Side-chain replacements in a minibinder against ribosomal protein bS20

A lone tyrosine sits in the middle of the binding site on bS20, a protein of the small ribosomal subunit from Acidithiobacillus ferrooxidans. The helices around it present aliphatic side chains and many arginines. The binder has 67 residues and lies against this surface with its first and second helices. None of these binders has been made or assayed, and all structures and outcomes are computed.

Target sequence: MANTAQARKRVLQNEKRRLHNASLRSRLRTYVKGVLKAVHVGDQEQARSALRAAESVIDKTVGKGVAHRNMAARTKSRLSARVKAMGNAAQ

Starting binder sequence: MDNRTRIAIIIATIRTIVAIGDEISRGLPREQRREIREIVGEIIDELIEESEDVGFSEEDRRFLRRF

Folding the sequences together gives this model.
């Protein structure tokens, strides 16, 4: 009685989970690198484009959970106020 | 680029990372959702560490800690 079918399924599920997590890290790091590069070179148009892409992703993911929507709404409101203040000062 | 614009972009990036993590976690078992939140936190910590020369105010730091 060395192994059960259930034990083999757990090993396969654990490996699939590991690969999924590694893929997630890689995608998120690639995104962060693109944003930090735009900030580092001081290219405001590239940075604003990255921000608009981020807002589009947030808008697509909003609306499933009440806690998630409330956190996103608070964050969006705070960021919008700061961006407006910066835009007004820049003009 | 002025520092307030940099801070706004970094905060929006953090919001995006959190939203992506939440979307990916939909329908997954509790243990997997916890693992994804840990990855999201790790990436946010790396972002904040690499952007600390941007000069966050105390109010900005309190806001960022809520993620």

At the start, binder T13, T16 and I17 on helix 1 surround target Y31, while glutamates on helix 2 pair with target R17, R25 and R29. Each design is built from and compared with the parent, meaning the best design so far. All replacements are in the binder.

1. E50T replaces a helix 2 glutamate that rests against target L36. The design ranks about level with the parent, which is retained. Threonine keeps the L36 contact, suggesting that this contact needs no charge, although binder E42 loses its salt bridge to target R29.

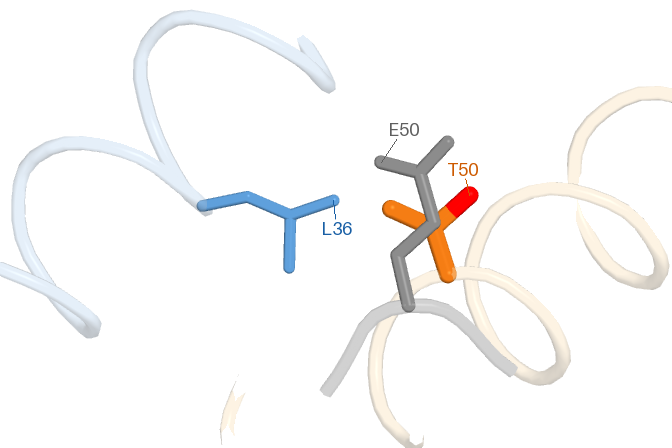
E50T beside target L36, with the old side chain in gray, the new one in orange and the target in blue. Throughout, dashed lines are the polar contacts of just the one model drawn; only those that persist from model to model count as bonds in the text.

2. A19D replaces a helix 1 alanine that only grazes target T61 and H68. The calculation strongly favors this design, and it becomes the parent. The binder shifts, and D19 forms salt bridges with target R78 and R82. Binder M1, I9 and I20 gain contacts with target Q44, M86 and I58, respectively, and binder R4 no longer lies near the like charge of R82. The gain probably comes from giving the arginines a negative partner, helped by the added packing.

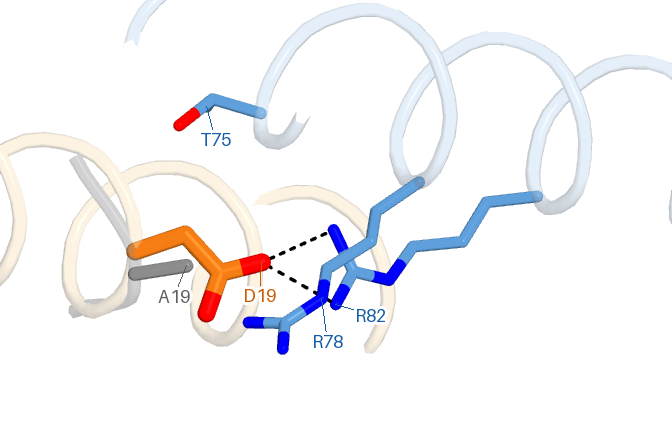
A19D with target T75, R78 and R82, the old binder superposed on the new pose.

3. R15D reverses the charge of a helix 1 residue that lies against target R82. It ranks worse and is dropped. D15 does form salt bridges with target R78 and R82, but binder D19 already serves these arginines. A second carboxylate one turn away may add more repulsion and desolvation cost than attraction.

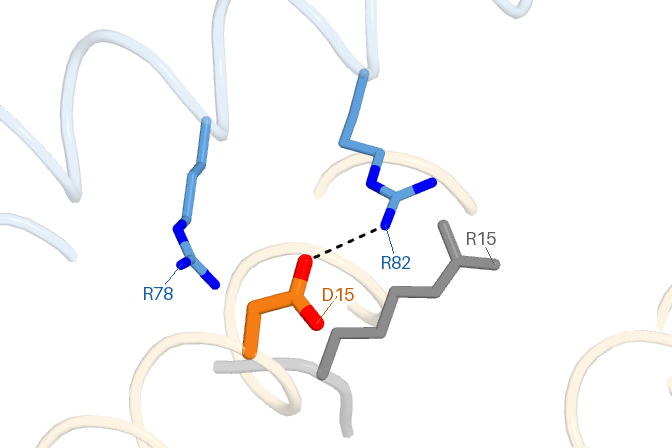
R15D with target R78 and R82.

4. I24V shortens a helix 1 side chain that touches target L24 and T61. The ranking is essentially unchanged, so the parent stays. Valine reaches T61 but not L24, binder E23 loses a salt bridge to target R74, and binder I20 gains contact with target L28. These changes may roughly cancel.

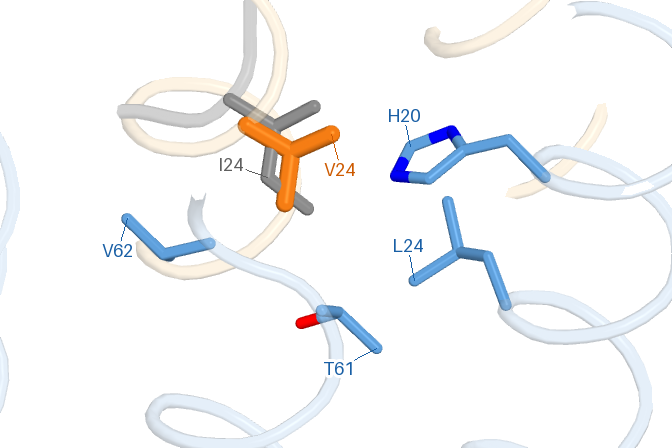
I24V among target H20, L24, T61 and V62.

5. S51I replaces a helix 2 serine in marginal contact with target L36. The design is strongly disfavored and is discarded. No reliable pose is predicted, so contacts cannot explain the result. One possibility is that the position lacks room for a bulky, branched side chain.

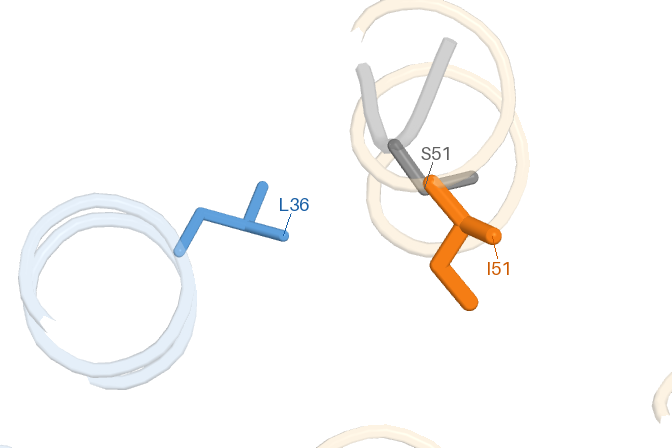
S51I near target L36, the variant superposed on the parent's pose.

6. T16Y replaces the helix 1 threonine that hydrogen-bonds to target R82. It ranks far worse, and threonine stays. The tyrosine contacts target Y31, A54, V57 and I58, but the binder moves. Binder D19 loses its salt bridge to target R78, and binder I9 and I17 separate from target M86 and Y31. The ring appears to make room for itself at the expense of existing interactions.

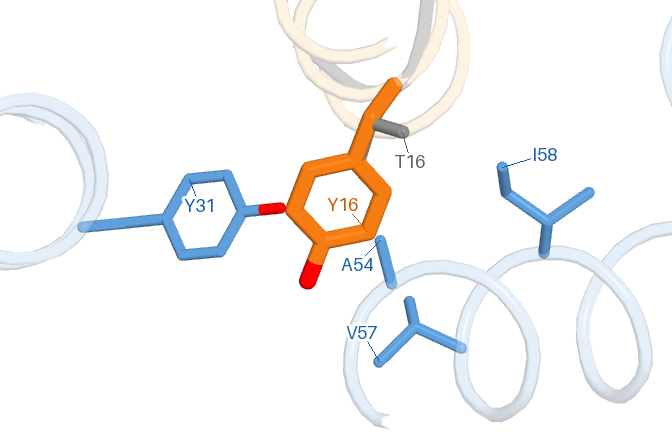
T16Y with target Y31, A54, V57 and I58, the old binder superposed on the new pose.

7. M1Y/V54K changes the N-terminal methionine, which lies along target G42, D43 and Q44, and a helix 2 valine that touches target H40. The calculation strongly disfavors the pair, and neither is kept. Y1 contacts only G42, and K54 finds no stable partner. Packing is lost at both positions, so either replacement could be responsible.

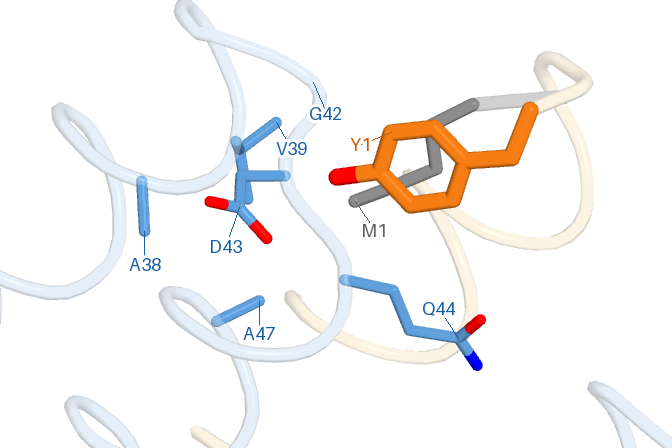
M1Y with target V39, G42, D43 and Q44 and their neighbors.

8. I17F replaces a helix 1 isoleucine seated against target L28 and Y31. This design ranks far worse and is set aside. Phenylalanine keeps those contacts and adds target V32. However, binder T13 and I9 lose target Y31 and M86, and binder D19 exchanges its salt bridge with target R82 for contacts with M71 and T75. The larger ring probably disturbs the fit along the helix.

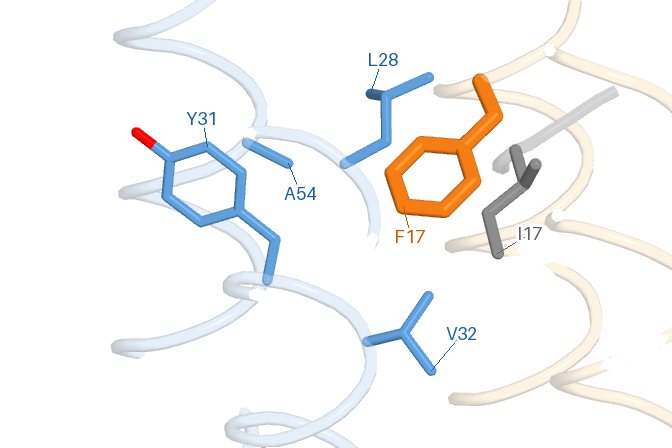
I17F with target L28, Y31, V32 and A54.

9. I14V/D19A alters two helix 1 residues: I14 has no lasting target contact, and D19 pairs with target R78 and R82. The result ranks far worse, leaving the parent in place. V14 also makes no lasting contact, and A19 touches only target T61 in a shifted pose. Given design 2, the lost salt bridges are the likely cause, although a contribution from I14V cannot be excluded.

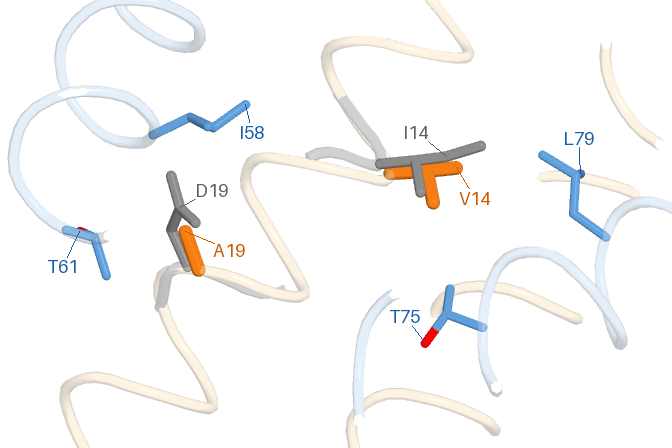
I14V/D19A with target I58, T61, T75 and L79, the old binder superposed on the new pose.

10. R6V replaces a helix 1 arginine that leans on target V39. It is strongly disfavored and is not carried forward. Valine still touches V39, but the binder repositions. Despite new contacts with target L51, T75 and L79, binder D19 loses its salt bridges and binder I9 leaves target M86. These losses plausibly explain the ranking, although the local contact does not explain the movement.

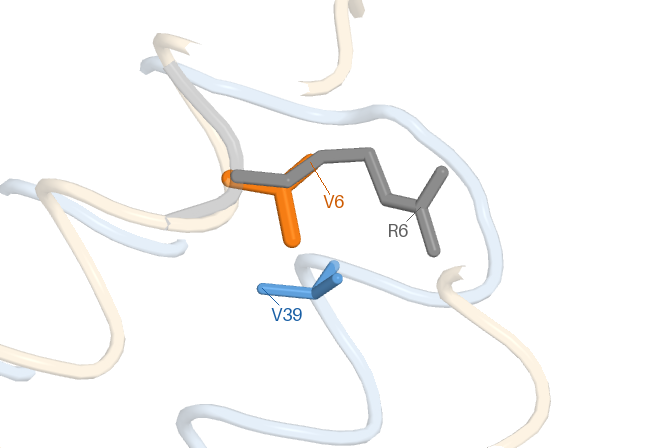
R6V beside target V39, the old binder superposed on the new pose.

11. I9V/E23A changes two helix 1 residues: I9 contacts target V39, A47 and M86, and E23 touches target M71 and pairs with R74. The design ranks better and becomes the parent, with D19 retained. V9 keeps the isoleucine's partners and adds target L51, while A23 fits against target V62 and M71. Binder R26 gains a backbone hydrogen bond to target H68 and is no longer near the positive charge of R74. Smaller side chains may let the helix settle more closely, outweighing the lost salt bridge, but neither replacement can be credited alone.

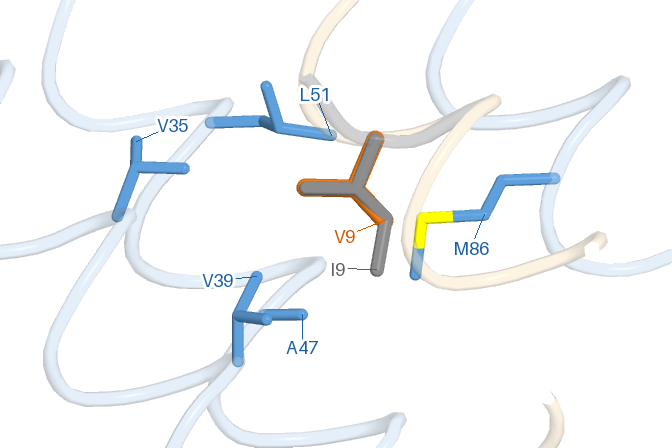
I9V among target V35, V39, A47, L51 and M86.

12. V54I enlarges the helix 2 valine next to target H40. The calculation shows no clear preference, and valine is kept. Isoleucine contacts target V39 instead, apparently trading one peripheral contact for another of similar value.

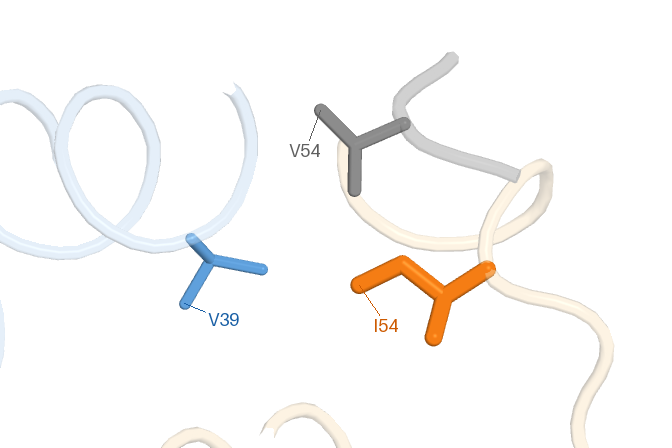
V54I beside target V39, the old binder superposed on the new pose.

13. R4T replaces an arginine early in helix 1 that only brushes target A90. It ranks far worse, so the parent stands. T4 has no persistent target contact, and the pose changes. Binder T16 swaps its hydrogen bond to target R82 for contact with Y31, while binder V9 and A12 lose target M86 and R82. The arginine's slight contact does not account for so large an effect.

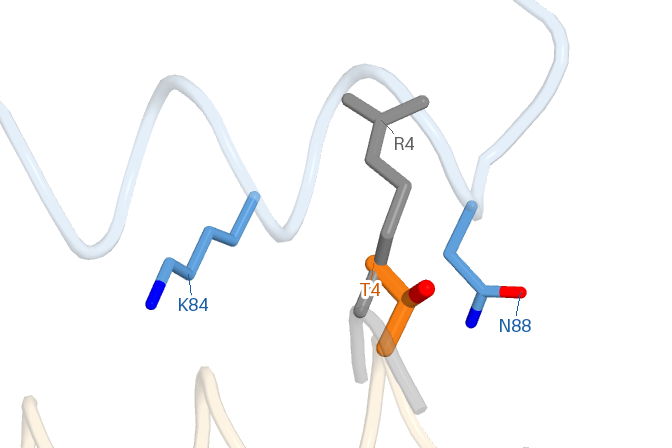
R4T with target K84 and N88, the old binder superposed on the new pose.

14. I17Y puts tyrosine in place of the helix 1 isoleucine that contacts target L28 and Y31. The calculation strongly disfavors it, and isoleucine remains. The predicted pose is too uncertain to assign contacts. Together with I17F, the result suggests that an aromatic ring fits this position poorly, with or without a hydroxyl.

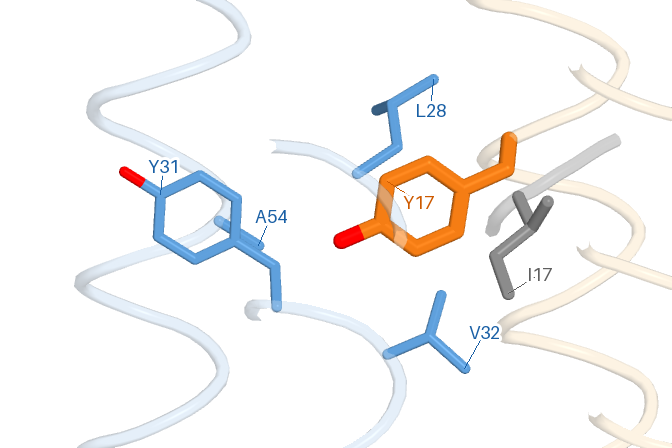
I17Y with target L28, Y31, V32 and A54.

15. R4A truncates the helix 1 arginine that lightly touches target A90. The design ranks far worse and is dropped. A4 makes no stable contact, and binder T16 again trades target R82 for Y31. Binder D19 also loses its salt bridge to R82, and binder A23 leaves target V62. Because alanine suits helices well, threonine's low helix propensity cannot explain both results at this position. The arginine's charge or length may support the interface indirectly.

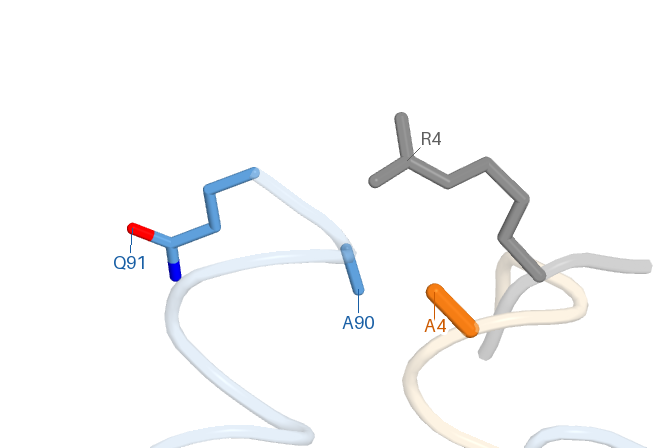
R4A near target A90 and Q91.

16. A23F/L47W changes a helix 1 alanine touching target V62 and M71 and a helix 2 leucine touching target V32 and L36. This pair is strongly disfavored, and the parent is retained. F23 adds target I58, A72 and T75, and W47 keeps the leucine's partners. However, binder V9 loses target L51, and binder I24 loses target H20 and V62. Either ring, or both, may hold other parts of the binder off the surface.

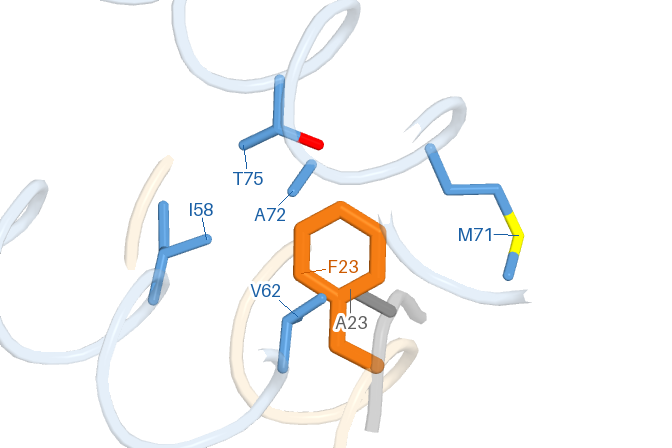
A23F among target I58, V62, M71, A72 and T75.

17. I20L/I24H replaces two helix 1 isoleucines, the first against target V57 and I58 and the second against target H20, L24, T61 and V62. It ranks far worse and is not adopted. In a shifted pose, the new leucine contacts target L28 instead, and the histidine touches target H20 and L24 and hydrogen-bonds to H20 and R27. Binder V9 loses target M86, and binder A12 and T16 lose target R82. The new bonds apparently do not repay these losses, but the two replacements cannot be judged separately.

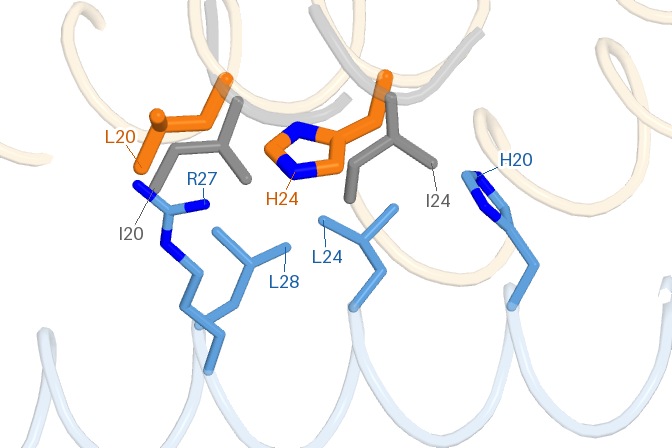
I20L/I24H with target H20, L24, R27 and L28, the old binder superposed on the new pose.

The best design overall is design 11, which carries I9V/A19D/E23A. It ranks far better than the starting binder, and its interface is predicted with confidence.

Final binder sequence: MDNRTRIAVIIATIRTIVDIGDAISRGLPREQRREIREIVGEIIDELIEESEDVGFSEEDRRFLRRF

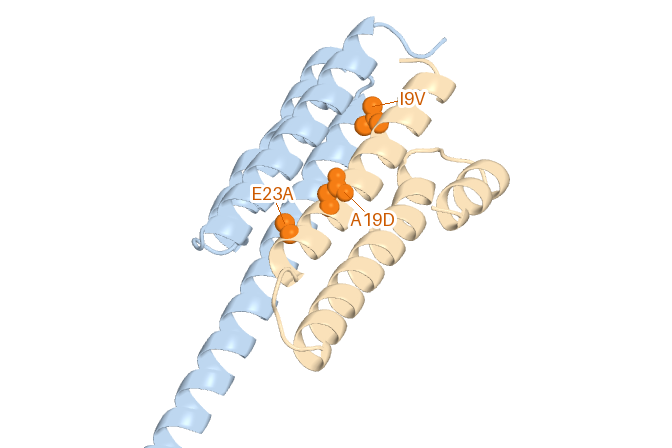
The final complex, with the target in pale blue, the binder in pale orange and the I9V/A19D/E23A side chains as orange spheres.

Against this target, the predictions favor an aspartate at binder position 19 to pair with target R78 and R82, supported by a threonine at 16 that hydrogen-bonds to R82. Around these, they favor compact aliphatic side chains: isoleucine at 17 against target L28 and Y31, isoleucine at 20 against V57 and I58, and the combination of valine at 9 and alanine at 23. Valine and isoleucine rank alike at binder positions 24 and 54. On helix 2, the model places binder I39, I43 and L47 along the target's helix from L24 to L36, and pairs binder E35, E42 and E46 with target R17, R25 and R29, although no design tests these individually.

The predictions disfavor aromatic rings at binder positions 16 and 17, a second acid at 15 and isoleucine at 51. They also favor keeping binder R4 and R6, despite their modest direct contacts. Added local contacts are best avoided when they come at the cost of helix 1's predicted hold on target R78, R82 and M86.